The starting design is a 76-residue minibinder of three helices, set against a syntaxin 6/10/61 N-terminal domain-containing protein from Pentapetalae. All structures and binding effects described here are computed, not measured, and may be mistaken.

Target sequence: MASSFDRWEKDPFFSAAEEVQESADRMESTYRTWIHAKKDTAGAWNLDELRRDLQTTLGTTKWQLEEFGRAVRSSYTSSSSGDDAKDRHHDFIIAIEDQITKVQSTLNEPAVSQGKPPLPWVRLDEGERNELAMFLSGNHHITQQTL

Starting binder: MSSSSSEERERRRIRARRMLRQAAKQLFEAARGGGSPEGVREVLRLQAELFEAAEELGISADEVKEEVARFERSLQ

This is the structural model for those sequences.
């Protein structure tokens, strides 16, 4: 794999790939910490928080990879060549998907827990949904200023 | 006087709420800006910030993603 980094450096999607990779690295780090904490019965670990952190970094990595994949495929319509770029993007996506699958499968294993149930997620209540919707709207209701 | 722990938890919630608001607002603006590679990177960054803030509030990534998708559909 000669000059794989050099080809990424010239790839317009390099910074996007770096963003996905950073999230995947956080996922892997959280995963290793969670695995270690489950085996360390003497430690003062909050296993529920670690599992929640892991589920969040997993979800982030998945969502980012979906967006990355969509974006690179969209870019292919303006270029008939670039099989090297398509291969590079594909290999990257596969590598991240493999990391995601490893973490997901371990999260689904009932026997790896030390008998502690995971923390339940709180579903958005009506107020929280309204607040999130307002954030997503931003200044959607334009008054006298287009800020 | 639950000053240290309770105050710290409240400060974290306030910060997370601000981050959630800022990330969601910026995600909406970035999505309107098109699909340039720089814009894509910004969307990815905001996705991470949004999920981190939601986690602080106890809201799952799946629920946040569903609400973002619902909002995006409502704009079309």
């Amino acid at each position: 794999m000669a000059s794989s980094f050099d080809r990424w450096e010239k790839d317009p999607f390099f910074s996007a790939a770096e963003e996905v990779q950073e999230s995947a690295d956080r996922m892997e780090s959280t995963y290793r910490t969670w695995i270690h904490a489950k085996k360390d019965t003497a430690g003062a670990w909050n296993l529920d928080e670690l599992r929640r952190d892991l589920q969040t970094t997993l979800g982030t990595t998945k969502w980012q990879l979906e967006e990355f994949g969509r974006a690179v495929r969209s870019s292919y319509t303006s270029s008939s060549s670039g099989d090297d770029a398509k291969d590079r993007h594909h290999d990257f996506i596969i590598a991240i998907e493999d990391q995601i699958t490893k973490v997901q499968s371990t999260l689904n294993e009932p026997a790896v827990s030390q008998g502690k149930p995971p923390l339940p997620w709180v579903r958005l209540d009506e107020g929280e949904r309204n607040e999130l919707a307002m954030f997503l709207s931003g200044n959607h209701h334009i008054t006298q200023q287009t800020l | 006087m639950s000053s240290s722990s309770s105050e710290e938890r409240e400060r974290r919630r306030i910060r997370a709420r601000r981050m959630l608001r800022q990330a969601a607002k910026q995600l909406f603006e970035a999505a309107r800006g098109g699909g340039s590679p720089e814009g894509v990177r910004e969307v990815l960054r905001l996705q991470a910030e949004l999920f981190e803030a939601a986690e602080e509030l106890g809201i799952s990534a799946d629920e946040v993603k569903e609400e973002v998708a619902r909002f995006e559909r409502s704009l079309q």

Binder helix 2 runs along the target's helices, from target P12 and F13 past W63 to D53. Helices 1 and 3 meet a hydrophobic patch around target L132, F135 and L136, while the loop before helix 3 lies against target W121 and V122. Each variant is compared with the baseline, the best design so far. Residues belong to the binder unless assigned to the target.

## Variant 1: L27V, G58A, E63N

L27 rests on target W63, and G58 forms a backbone hydrogen bond with target V122. E63 contacts target R123 and L124, hydrogen-bonding to the latter's backbone.

Predicted binding is reduced. A58 keeps its hydrogen bond, but V27 and N63 make no lasting contact, probably because they are too short. The starting design remains the baseline.

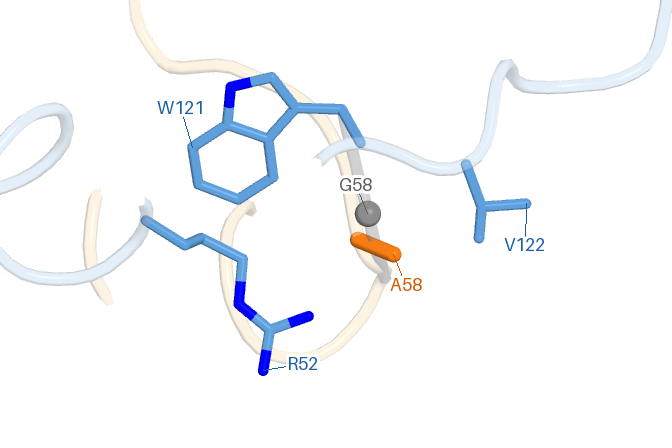
G58A beside target R52, W121 and V122, with the old side chain gray, the new one orange and target residues blue. These views use one predicted model apiece and draw its polar contacts as dashes; the discussion ignores those that don't recur across predictions.

## Variant 2: L20F, R21F, R41D

L20 touches target L132, and R21 touches target F135. R41 lies on target S15 and A16 and forms a salt bridge with target E19.

The variant scores far below the baseline, with no reliable placement on the target. Aspartate may repel target E19, and the new rings may crowd helix 1's contact face.

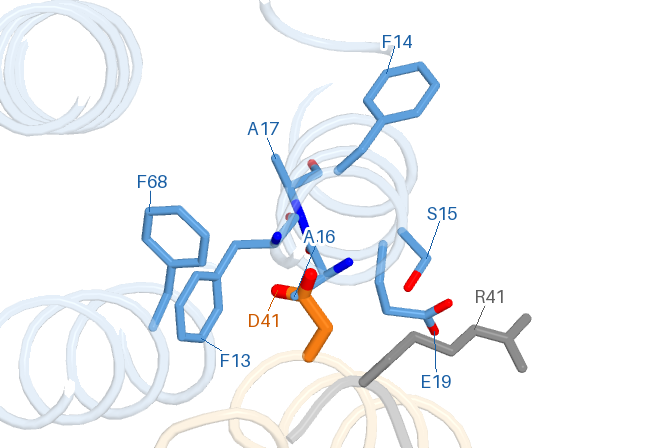
R41D overlaid on the baseline pose, near target S15, A16 and E19.

## Variant 3: A24E, E55N, E63D

A24 grazes target F135 and L136, and E63 holds target R123 and L124. E55 contacts target R52, D53 and T56, bringing its charge close to that aspartate.

Predicted binding is essentially unchanged, and the baseline stays. E24 reaches target L132 and F135, N55 hydrogen-bonds to target D53 and T56, and D63 loses contact. Relief of charge repulsion at 55 may offset the loss at 63.

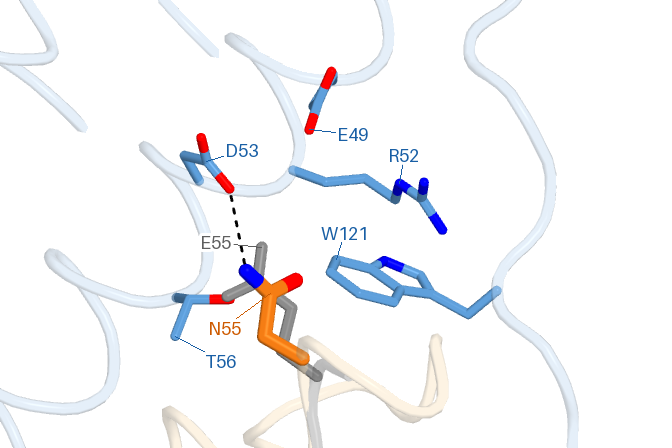
E55N among target R52, D53, T56 and W121.

## Variant 4: A24L, V40L, A48P

V40 sits against target A71. A24 only brushes target F135 and L136, as A48 does target R26, T60 and Q64.

The combination is predicted to be severely damaging, and no dependable pose emerges. Proline lacks the amide hydrogen that a helix needs, so P48 may distort helix 2, though the larger leucines could also contribute.

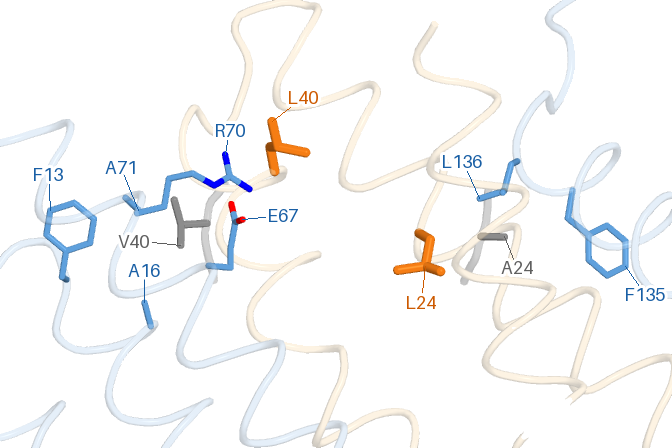
V40L and A24L overlaid on the baseline pose, near target A71, F135 and L136.

## Variant 5: R21W, P37W, L44S, S60F

R21 contacts target F135, P37 target P12 and F13, and S60 target W121. L44 nestles among target A16, E19, Q64 and E67.

These mutations are predicted to destabilize the complex greatly, leaving its arrangement uncertain. Serine would leave much of the leucine's space empty, while the added aromatic rings may be hard to accommodate.

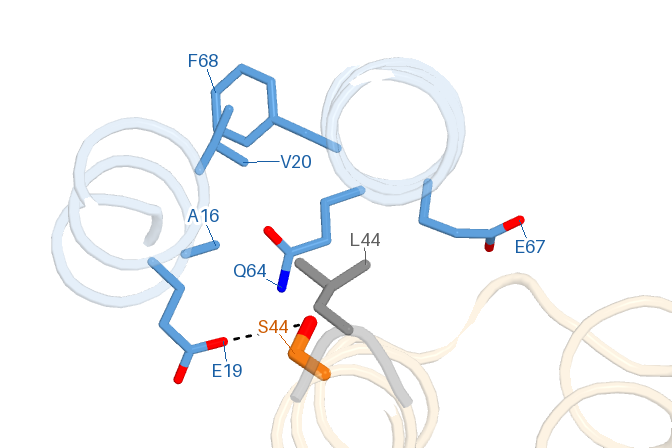
L44S among target A16, E19, Q64 and E67.

## Variant 6: L20Y, E52R, S60D

L20 leans on target L132 and S60 on target W121, while E52 has no regular partner.

The set is predicted to be tolerated, without displacing the baseline. Y20 and D60 keep the same partners, so an aromatic ring appears acceptable at 20. R52 approaches the like-charged target R26, with no evident net cost.

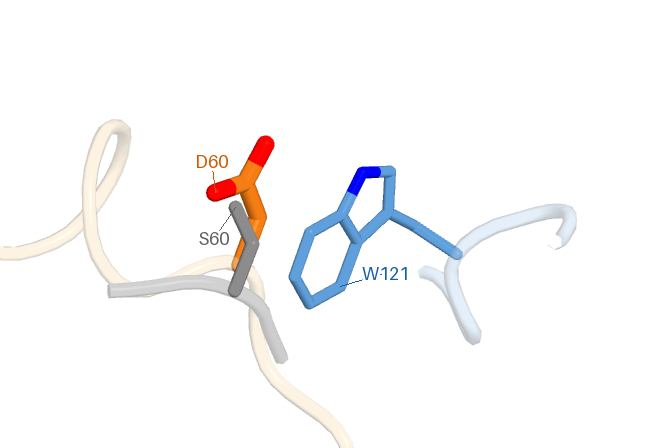
S60D beside target W121.

## Variant 7: A31R, F51L, K65R

A31 makes no persistent contact. F51 covers target G59, T60 and W63, and K65 lies on target W63 while pairing with target E66.

Predicted binding is improved, and this variant becomes the baseline. R31 gains a salt bridge to target E67, a plausible source of the benefit despite the nearby target R70. L51 retains target T60 and W63, and R65 keeps the lysine's partners while nearing target K62. V64 also comes to rest on target W63.

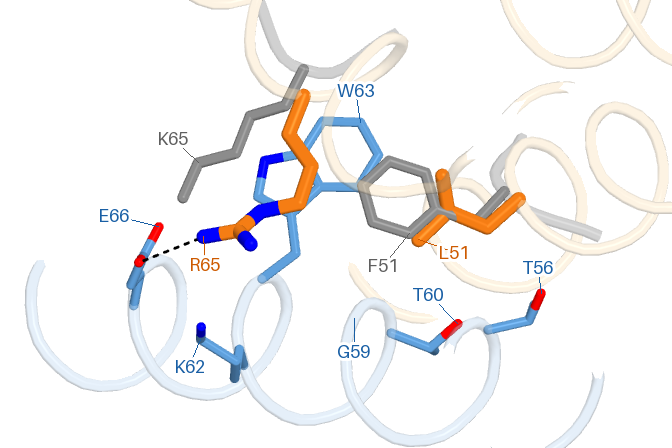
F51L and K65R around target T60, K62, W63 and E66.

## Variant 8: R17L, F28Y, L44P, E55D

In the new baseline, R17 pairs with target E128, and F28 spans target F135 through G138. L44 fills its site between target A16 and Q64, and E55 hydrogen-bonds to target D53 and T56.

This variant falls well below the baseline in score. L17 loses the salt bridge, Y28 keeps only target L136, and D55 still presents a negative charge to target D53. P44 retains most of the leucine's contacts but probably strains helix 2.

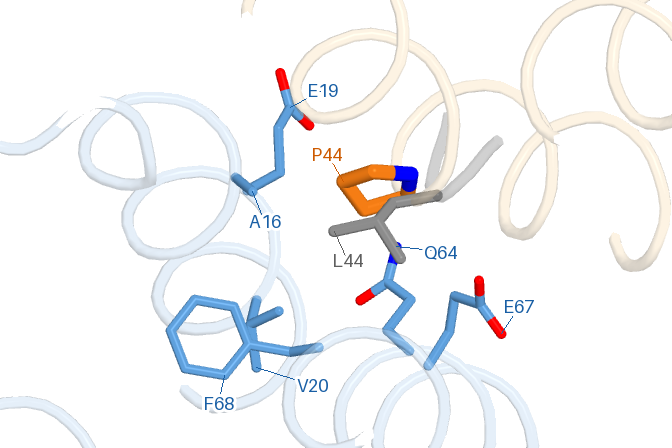
L44P among target A16, E19, Q64 and E67.

## Variant 9: L44Y, L51Q, E52P, R65K

L44 sits between target A16 and Q64, and L51 lies on target T60 and W63. E52 has no stable partner, while R65 contacts target W63 and E66.

The mutations are expected to hurt badly, and the binder finds no convincing position. Lysine at 65 served in the starting design, so likelier causes are an oversized tyrosine, a polar glutamine at a greasy contact, or proline within helix 2.

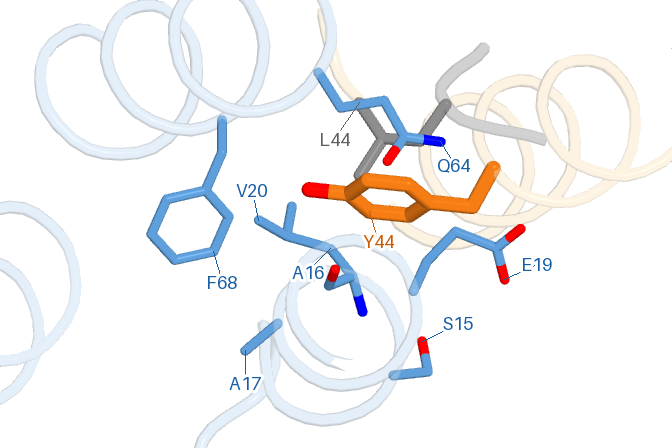
L44Y overlaid on the baseline pose, near target A16, E19, Q64 and F68.

## Variant 10: R21M, L51F, G58Q, A61T

R21 touches target F135 and pairs with target E131, while L51 contacts target T60 and W63. G58 bonds to the backbone of target V122, and A61 skims target Q55 and G59.

The variant scores level with the baseline, which is retained. M21 lies on target L132 and F135, F51 regains target G59, and T61 reaches target T56. Q58 preserves the backbone bond, suggesting that glycine is not required there.

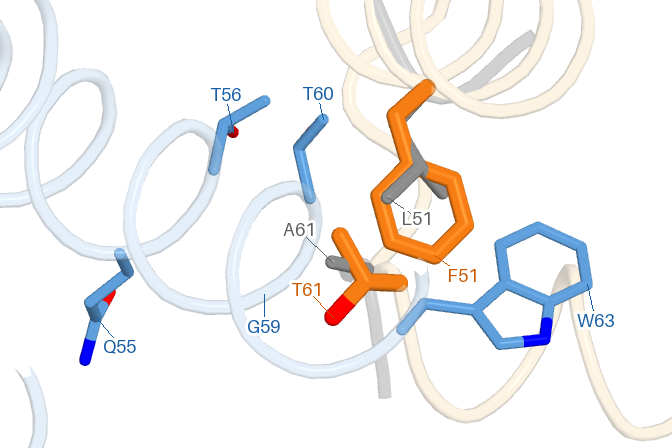
L51F and A61T near target T56, G59, T60 and W63.

## Variant 11: E55N, E63L, V64M, R70I

E55 hydrogen-bonds to target D53 and T56, and E63 contacts target R123 and L124. V64 touches target W63, while R70 has no consistent partner.

Together these are predicted to be advantageous, and all carry forward into a new baseline. N55 hydrogen-bonds to target R52, D53 and T56 and touches target W121. L63 lies on target L124, M64 reaches target L136, and I70 stays free. Less repulsion and better hydrophobic contact may combine here, since E55N brought no net gain with different companions in variant 3.

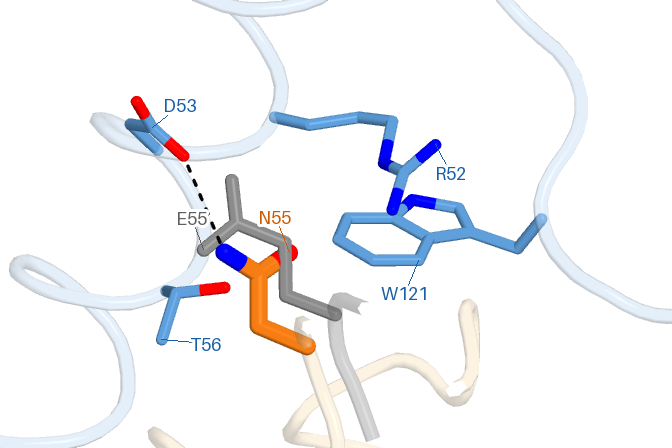
E55N with target R52, D53, T56 and W121.

## Variant 12: L44D, L51N, I59F, A61E

L44 lies against target A16, E19, Q64 and E67, and L51 against target T60 and W63. I59 just reaches target W121, and A61 target G59.

Predicted binding is sharply reduced, with no trustworthy pose. Both leucines become polar, and D44 would sit between two target glutamates, probably an unfavorable place for another negative charge.

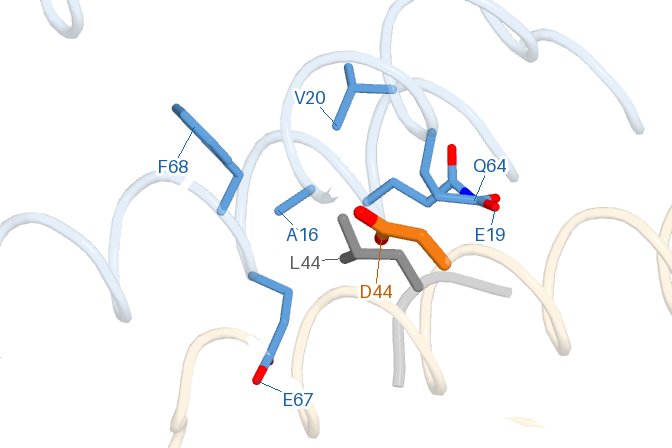
L44D overlaid on the baseline pose, near target A16, E19, Q64 and E67.

## Variant 13: R41T, L51M, N55R, L63D

R41 pairs with target E19, and L51 contacts target T60 and W63. N55 hydrogen-bonds to target R52, D53 and T56, while L63 rests on target L124.

The changes are predicted to destabilize the complex. T41 trades the salt bridge for a hydrogen bond to the backbone of target A16, and M51 keeps the leucine's partners. R55 scarcely meets the target and D63 disengages, so losing the asparagine's bonds and the contact at 63 may explain the decline.

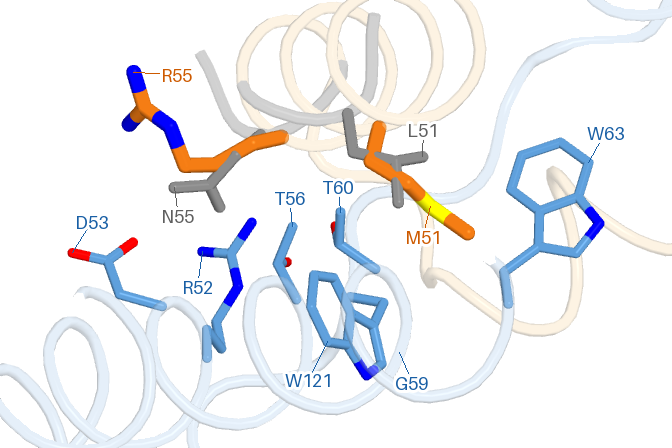
L51M and N55R near target D53, T56, T60 and W63.

## Variant 14: K25Q, Q47M, L50I

K25 makes no sustained contact. Q47 lies against target W63 and Q64, and L50 also touches that tryptophan.

The variant scores far below the baseline. The binder shifts, and none of the new residues holds the target. Although the mutations look mild, altered side-chain shapes at 47 and 50 may spoil the fit around target W63.

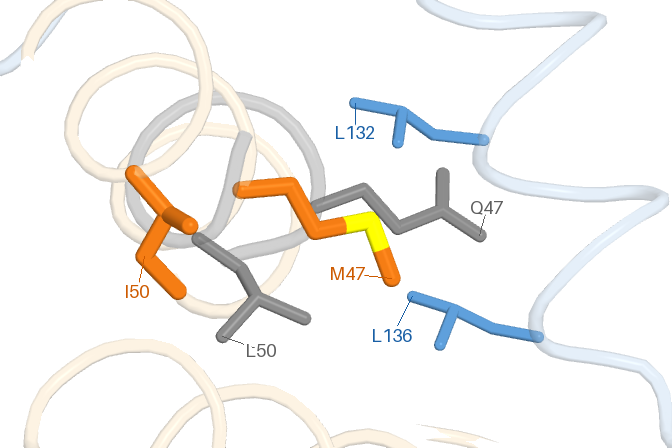
Q47M and L50I with target L132 and L136, the baseline binder overlaid on the variant's pose.

## Variant 15: L51N, L57M, I59E, R65P

L51 and R65 both contact target W63, and R65 also pairs with target E66. L57 and I59 lightly touch target V122 and W121, respectively.

A heavy loss of binding is predicted, and the pose is unresolved. Asparagine is a poor substitute for the hydrophobic surface at 51, while proline removes the salt bridge and may disturb helix 3.

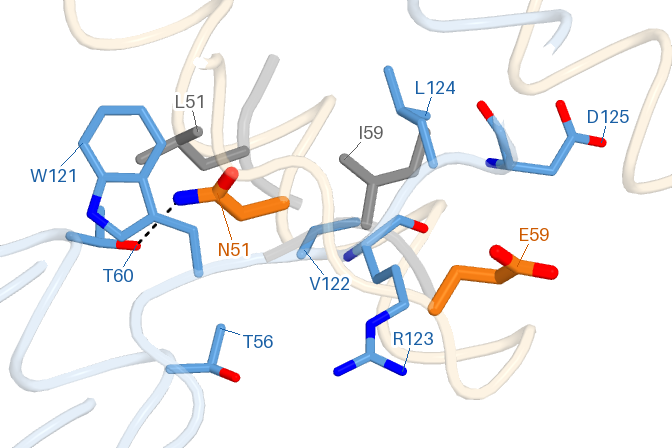
L51N and I59E near target T56, T60, W121 and L124.

## Variant 16: R41T, A61P, E67I

R41 forms a salt bridge with target E19, and A61 grazes target G59. E67 pairs with target R129 and touches target L132.

The mutations are predicted to be tolerated, and the baseline stands. T41 again bonds to target A16, and I67 lies on target L132 and A133, perhaps compensating for the lost salt bridges. P61 contacts target G59 and W121, and probably fits because it begins helix 3, where no amide hydrogen is needed.

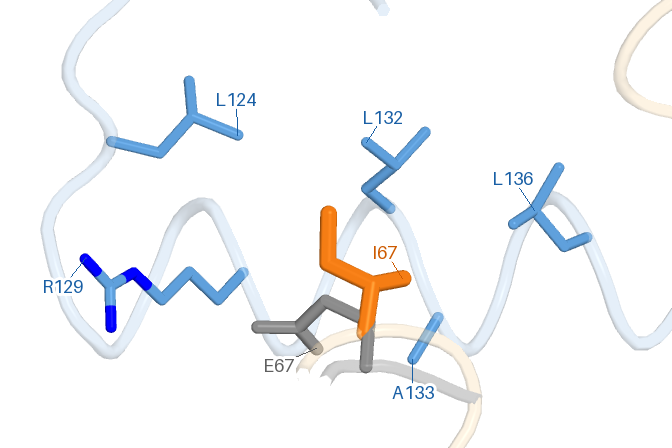
E67I near target R129, L132 and A133.

## Variant 17: S36G, R41T, Q47A, E67I

S36 has no regular partner, and Q47 contacts target W63 and Q64. R41 and E67 pair with target E19 and R129, respectively.

Predicted binding barely moves, so the baseline is kept. G36 stays free, while T41 and I67 repeat their previous contacts. A47 still touches target W63, suggesting that the loss in variant 14 was not simply for want of glutamine.

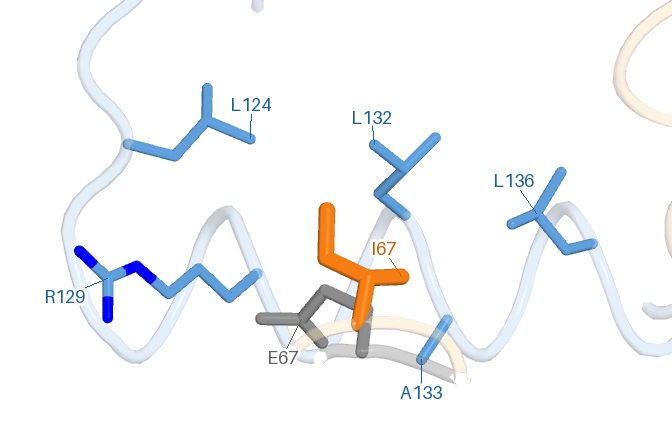
E67I beside target L132, A133 and L136.

## Variant 18: E10R, R32K, E67I

Neither E10 nor R32 engages the target steadily, whereas E67 contacts target R129 and L132.

The variant scores about the same as the baseline. R10 and K32 remain free, and I67 again lies on target L132 and A133. Hydrophobic contact and a salt bridge seem roughly interchangeable at 67.

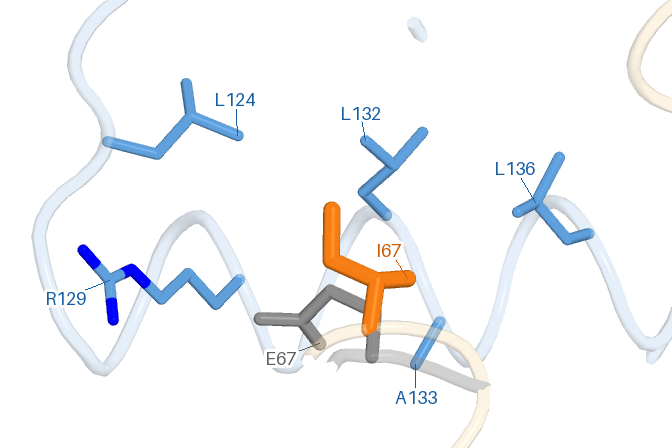
E67I among target L124, R129, L132 and A133.

## What the target favors

The best design overall is variant 11, which scores above the start and has a confidently predicted interface. It carries A31R, F51L, E55N, E63L, V64M, K65R and R70I.

Final binder: MSSSSSEERERRRIRARRMLRQAAKQLFEARRGGGSPEGVREVLRLQAELLEAANELGISADLMREEVAIFERSLQ

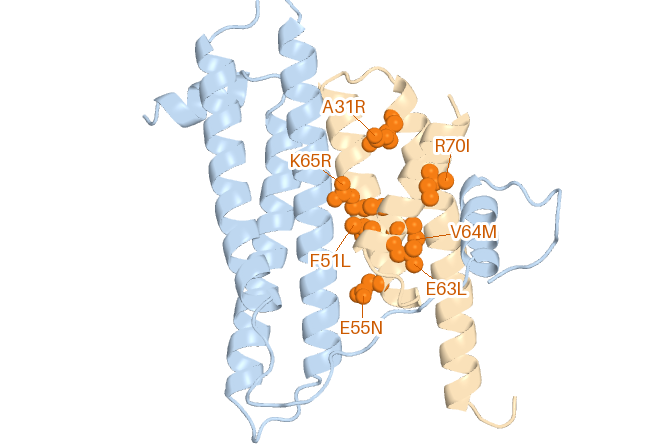
The final complex, with the target pale blue, the binder pale orange and side chains that differ from the start as orange spheres.

The predictions favor an intact helix 2 with leucine at 44, between target A16 and Q64, and leucine or phenylalanine at 51. Target W63 is a hub, met by L27, Q47, L50, L51, R65 and V68, although alanine can serve at 47. Hydrophobic residues at 63 and 64 appear to suit target L124 and L136.

Among polar contacts, the predictions favor a neutral hydrogen-bonding asparagine at 55, facing target D53 and T56, and basic residues at 31 and 65, facing target E67 and E66. Position 41 accepts arginine or threonine, and 67 glutamate or isoleucine.

They argue against proline inside a helix, polar residues at 44 or 51, acidic groups facing target E19, and changing 47 and 50 together to methionine and isoleucine. Because every variant combines several mutations, these preferences remain inferences about the individual positions.